Interviewer: What is the target, and where does the binder sit?

Designer: It is a gamma-glutamylcyclotransferase from Cytophagales. The site is a patch of helices and neighboring loops, faced by a helical minibinder of 64 residues. All structures and binding effects here are computed predictions, not measurements.

Interviewer: The target sequence is: MPTSATLSAHLFVYGTLLSASKHPMAHTLRQNSRLIGPGFFPGLVYDLGTYPGAVYDPSSGSHVHGEIYSVPETLLPTLDEYEGDEYVRTIVPVETATGFIDCLVYLFNQPTDSFPPIASGRYFD

The starting binder, our first reference, is: PPPPSPAERRPARREARRMAAVIRWLLENGNPDAAAEVAEVLEWYEEEHGPGALELILEYQPPQ

Here is the predicted structure of the unmutated complex.
């Protein structure tokens, strides 16, 4: 039974959860959340093989580009399990065309020195 | 056939964990079409990882 009010959070995605992705979790996100629009934050995104990892760096000359969703809060524990312990859910100010939105972001919390950065800052380029 | 090594099992277990989490959420919170969405997840997973892969999803126990 759905509740009459659903609590929501802003989630910034930059990899396999982007709206262009064919991954089932990206499909679930599209069907069960509201896409707000594109955004970016200062940092780097790295190619980890089959999925990416981003770091936040407010002094970076590079940007991580992605999309902001308004997601049901019931999805957050599922996303934590989905992303696993290689990522930390962190609040990041994400820049959009209309200003900054504080978003939850899954930032990579492992060393990055053995992975190539994605120069464009965009996973699907 | 011998069981896969720890290195071979880690990627498969990670993906099985991820798909189990999606399926569980859909069953608990999805709309009336949740069964169809679950079927799509299972089809994707089997296509991506081959026959017998679904057994890893069924064996997954969520962390506490």

What does P11->A do? This proline in the binder's first helix has no steady target contact.

Designer: Predicted binding is about the same. The mutant's placement is uncertain, so its contacts cannot be read, and the proline stays.

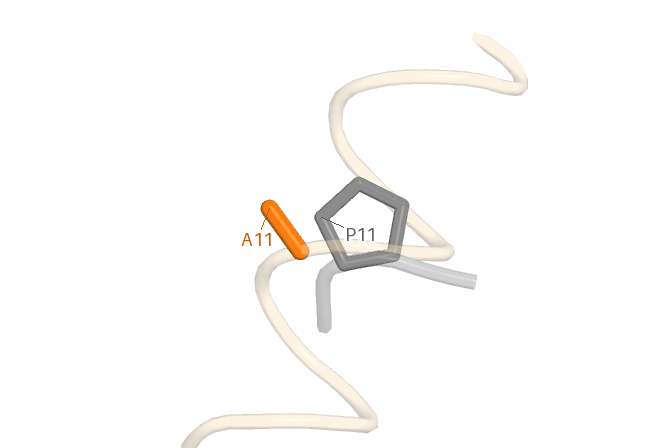
P11->A, with no target residue near enough to draw; close-ups show old side chains in gray, new ones in orange and target residues in blue. Each close-up shows one of several predicted models, with close polar atoms joined by dashes; the description keeps to bonds found in a majority of the models.

Interviewer: What about R18->Q with N29->K? Both are in the first helix, where R18 packs against and hydrogen-bonds to target Y82, and N29 grazes target T74.

Designer: Expected affinity is essentially unchanged. There is no reliable pose to interpret, and neither substitution is kept.

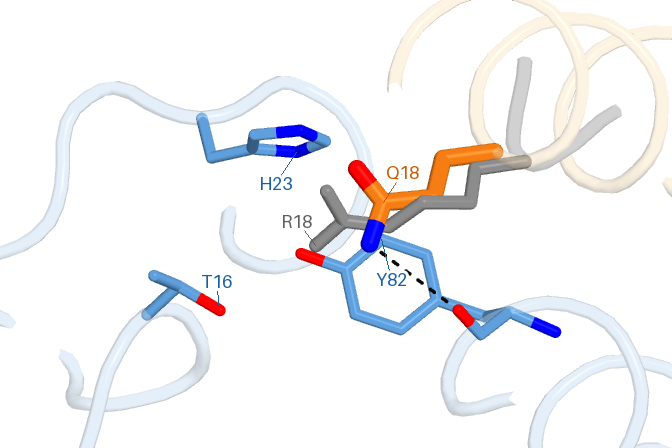
R18->Q beside target T16, H23 and Y82.

Interviewer: And R18->Q with W25->F? W25, in the same helix, lies against target T28, N32, L75 and T78 and hydrogen-bonds to T74.

Designer: This mutant is predicted to bind about as well, so the reference stands. Glutamine still rests on target Y82 and bonds to its backbone. Phenylalanine keeps the tryptophan's packing partners without the bonds to T74, suggesting those bonds are dispensable.

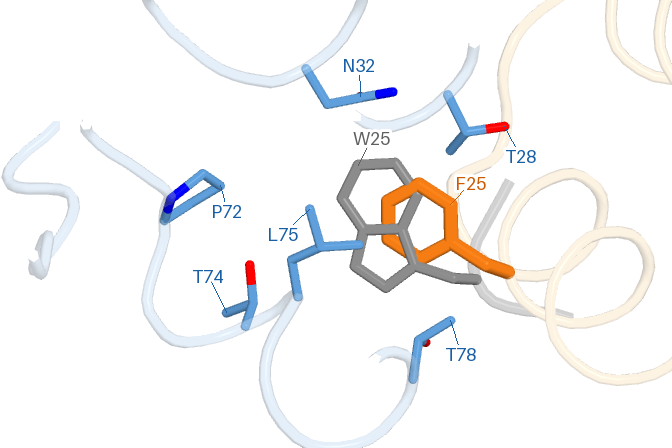
W25->F among target T28, N32, T74, L75 and T78.

Interviewer: How does R14->F with V22->H fare? From the first helix, R14 leans on target Y51 and V22 on target M25.

Designer: The modelled interaction holds level, and neither is adopted. Phenylalanine meets target Y51 and Y87, while histidine contacts target P24, M25 and T28, hydrogen-bonding to the last. Binder E15 and M19 lose target H23, so gains and losses may cancel.

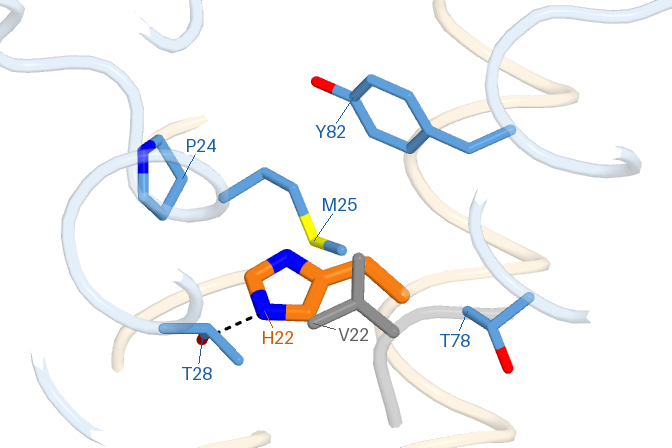
V22->H with target P24, M25, T28, T78 and Y82.

Interviewer: Take R24->D with V41->K. R24, in the first helix, forms a salt bridge with target E81, and V41, in the second, sits against target P24.

Designer: Predicted binding is weaker, and the pair is dropped. No dependable pose emerges. Aspartate could repel the target glutamate, and lysine may suit a nonpolar proline poorly, but the effects cannot be separated.

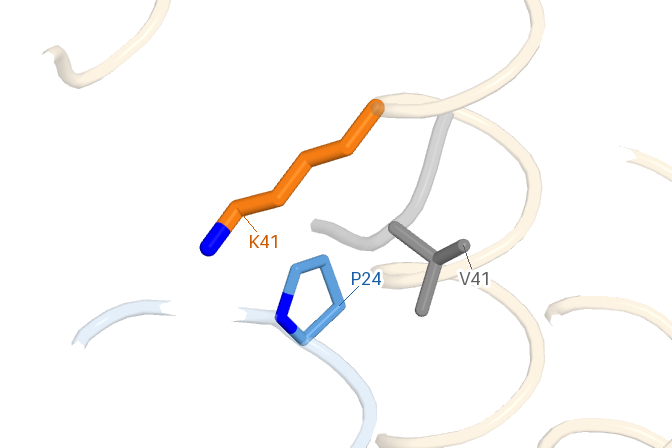
V41->K near target P24, laid onto the reference's pose.

Interviewer: What of V22->L with Y60->Q? V22 touches target M25, and Y60, in the third helix, packs against and hydrogen-bonds to target E81.

Designer: Predicted affinity hardly moves, so the reference remains. Leucine spans target P24, M25 and T28, while glutamine lets go of E81. Binder R18 also trades its hydrogen bond to target Y82 for a salt bridge with E83. These changes may offset one another.

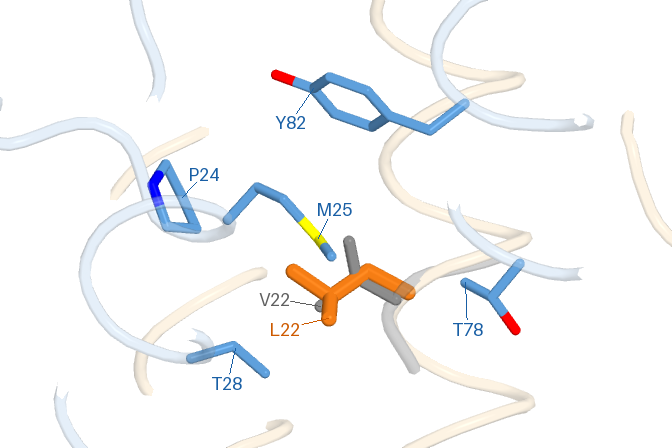
V22->L with target P24, M25, T28, T78 and Y82.

Interviewer: And V41->P with P63->D? V41 contacts target P24, while P63, in the binder's tail, only brushes target E81.

Designer: The pair is expected to reduce affinity and is discarded. The binding geometry is unresolved, though proline may disturb the second helix and aspartate brings negative charge near target E81.

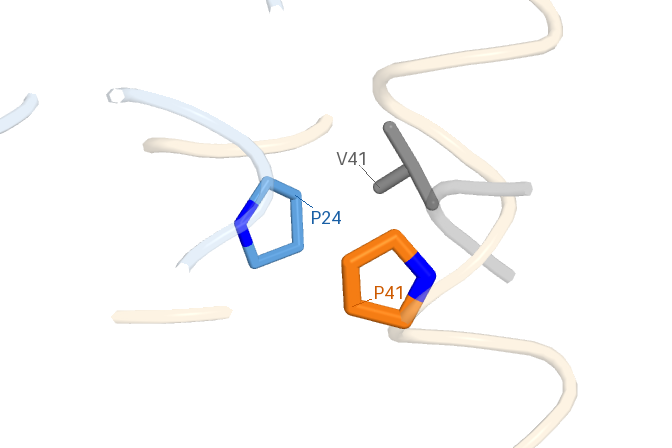
V41->P near target P24, laid onto the reference's pose.

Interviewer: What happens with V22->F and N29->S, replacing the valine on target M25 and the asparagine skimming target T74?

Designer: The modelled interaction gets weaker, so neither is kept. Phenylalanine may be too bulky here, but that is a guess, given the accompanying serine and no trustworthy pose.

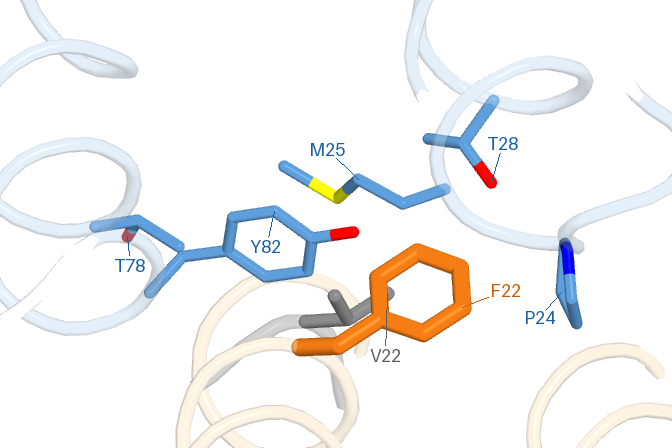
V22->F with target P24, M25, T28, T78 and Y82.

Interviewer: How about N29->V with Y60->Q? The old residues lightly touch target T74 and bond to target E81, respectively.

Designer: Predicted binding is much as before, and the reference is retained. The mutant cannot be placed firmly enough for contacts to explain why.

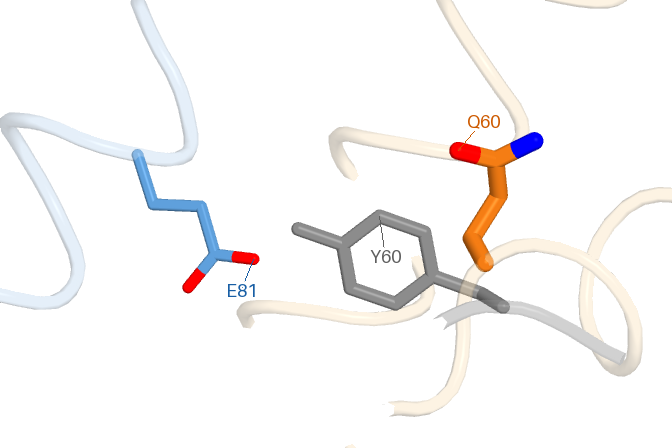
Y60->Q beside target E81.

Interviewer: What does A21->V do alone? This first-helix alanine rests against target E81.

Designer: It is predicted to bind better and becomes the reference. Valine reaches target T78 and Y82 as well as E81, and binder V22 also gains Y82, although W25 loses its bond to the target's T74 backbone. The branched side chain probably fills space that alanine leaves empty.

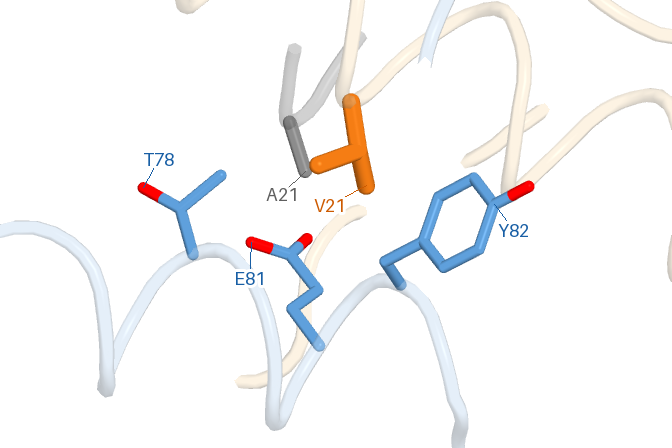
A21->V with target T78, E81 and Y82.

Interviewer: On that background, what about W25->F with N29->Q? W25 covers target T28, N32, L75 and T78, and N29 now has no stable contact.

Designer: Predicted binding is stronger, and both carry forward. Phenylalanine covers the same patch, and glutamine hydrogen-bonds to target N32. Its extra reach is a plausible cause, since W25->F brings no gain alongside R18->Q, but no mutant isolates it.

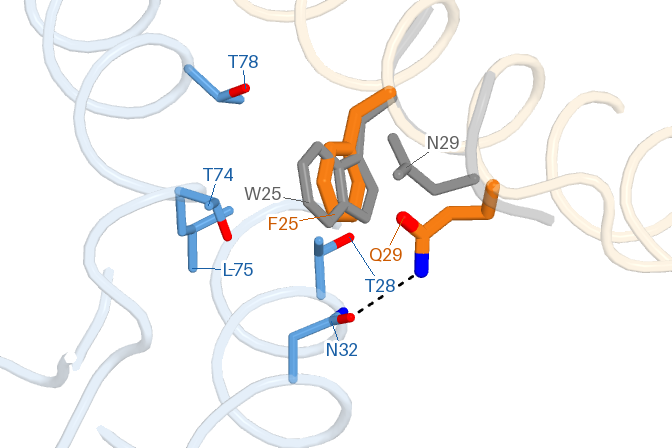
W25->F and N29->Q with target T28, N32, T74, L75 and T78.

Interviewer: And H49->F with L56->Y? These lie in the second and third helices, neither in steady contact with the target.

Designer: They are expected to enhance affinity and join the reference. Neither new residue engages the target, and binder R17 loses a bond to the backbone of target E83, so contacts do not explain the gain. Better packing within the binder is one possibility.

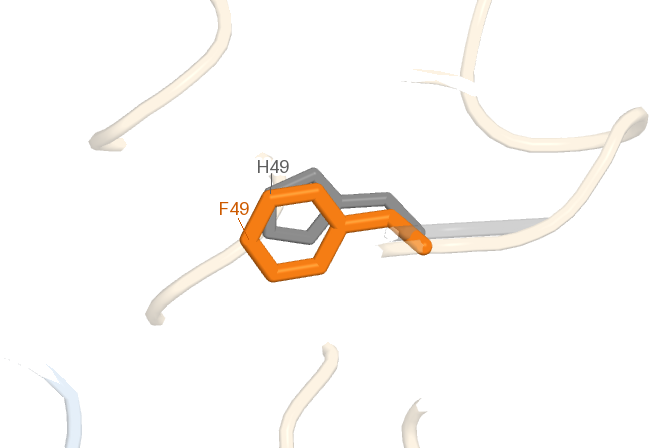
H49->F, with no target residue close enough to draw.

Interviewer: Consider L26->Y with W44->Q. L26, in the first helix, grazes target T28, and W44, in the second, lies against target H23 and P24.

Designer: This mutant is predicted to bind far worse and is rejected. Its pose is uncertain. Glutamine probably cannot replace tryptophan's broad face against those target rings, though the larger tyrosine could also interfere.

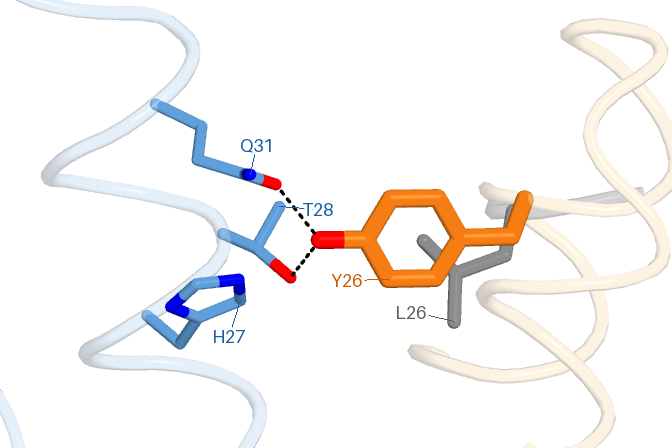
L26->Y near target H27, T28 and Q31.

Interviewer: What about V22->L with Y60->R? V22 now touches target M25 and Y82, and Y60 hydrogen-bonds to target E81.

Designer: The modelled interaction gets stronger, making this the reference. Leucine spreads over target P24, M25 and T28, while arginine finds no lasting partner. Binder M19 shifts from target P24 to H23, and binder F25 and Q29 lose target N32. Leucine's wider packing may help, but it gives no gain with Y60->Q, so the newer background or arginine's charge may matter too.

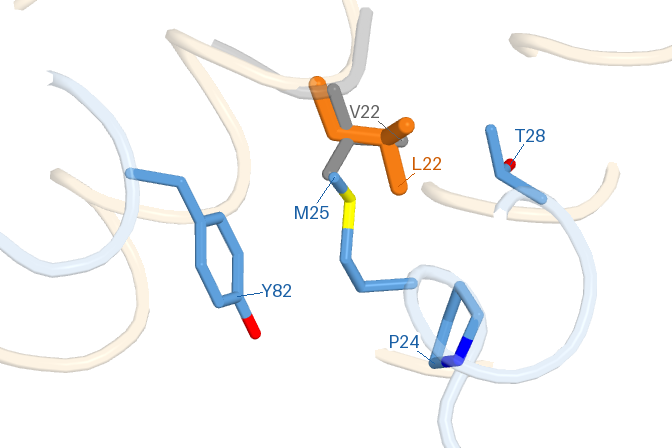
V22->L with target P24, M25, T28 and Y82.

Interviewer: And V41->T with Q61->L? V41 now only just reaches target P24, and Q61, in the tail, has no regular contact.

Designer: Predicted binding is stronger, and both enter the reference. Threonine settles against target P24, while leucine stays off the interface. Binder R18 regains its hydrogen bond to target Y82, and F25 and Q29 recover target N32. Threonine, shaped like valine but more polar, may seat the binder better, though either substitution could be responsible.

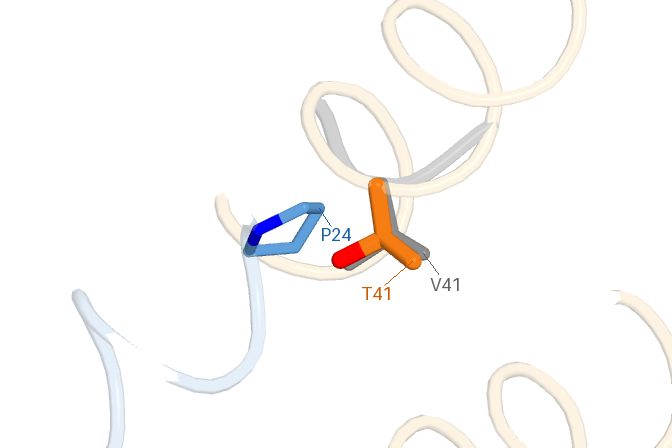
V41->T beside target P24.

Interviewer: What do R14->H and R18->Q do? R14 now packs against and hydrogen-bonds to target Y51, with a salt bridge to E86. R18 does likewise with target Y82 and E83.

Designer: Predicted binding is far weaker, so the arginines stay. Both replacements still touch their tyrosines, and glutamine bonds to the target's Y82 backbone, but both salt bridges and the Y51 hydrogen bond vanish. Lost charge pairing is the likely reason. R18->Q may be tolerated in the starting design because R18 lacks its salt bridge there, or R14->H may account for most of this loss.

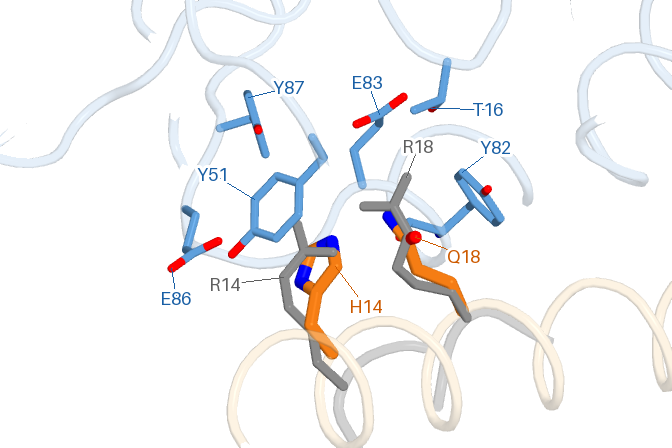
R14->H and R18->Q with target T16, Y51, Y82, E83, E86 and Y87.

Interviewer: Which design is best overall?

Designer: The one carrying A21->V, V22->L, W25->F, N29->Q, V41->T, H49->F, L56->Y, Y60->R and Q61->L. It is predicted to bind far better than the start, with a confidently modelled interface.

Its sequence is: PPPPSPAERRPARREARRMAVLIRFLLEQGNPDAAAEVAETLEWYEEEFGPGALEYILERLPPQ

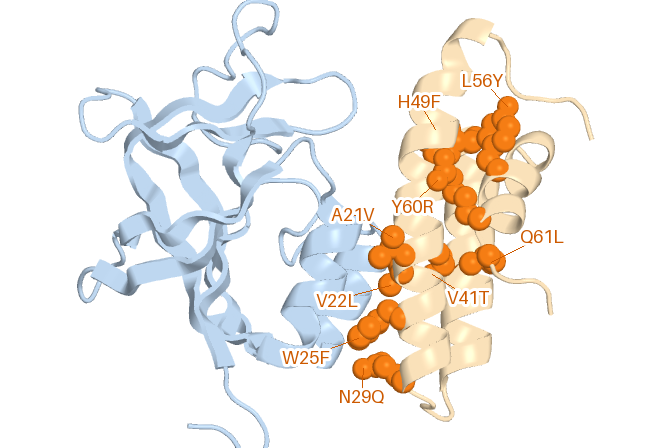
The whole final complex, with the target pale blue, the binder pale orange and side chains that differ from the start as orange spheres.

Interviewer: So what does this target want from a binder?

Designer: The predictions favor a first helix that combines positive charge with fitted nonpolar packing. Binder R14, R18 and R24 pair with target E86, E83 and E81, respectively, while binder R17 bonds to the target backbone and E15 to target H23. Valine at 21, the only gain isolated by a single substitution, fits against target E81 and Y82. Leucine at 22 covers target P24, M25 and T28, an aromatic ring at 25 covers target T28, N32, L75 and T78, and glutamine at 29 reaches target N32. From the second helix, a compact residue at 41 and tryptophan at 44 meet target P24.

The warnings all come from paired substitutions, so individual blame is tentative. The predictions disfavor removing the arginines at 14 and 18 together, placing acidic residues near target E81, putting phenylalanine at 22 or tyrosine at 26, using lysine or proline at 41, and giving up the tryptophan at 44.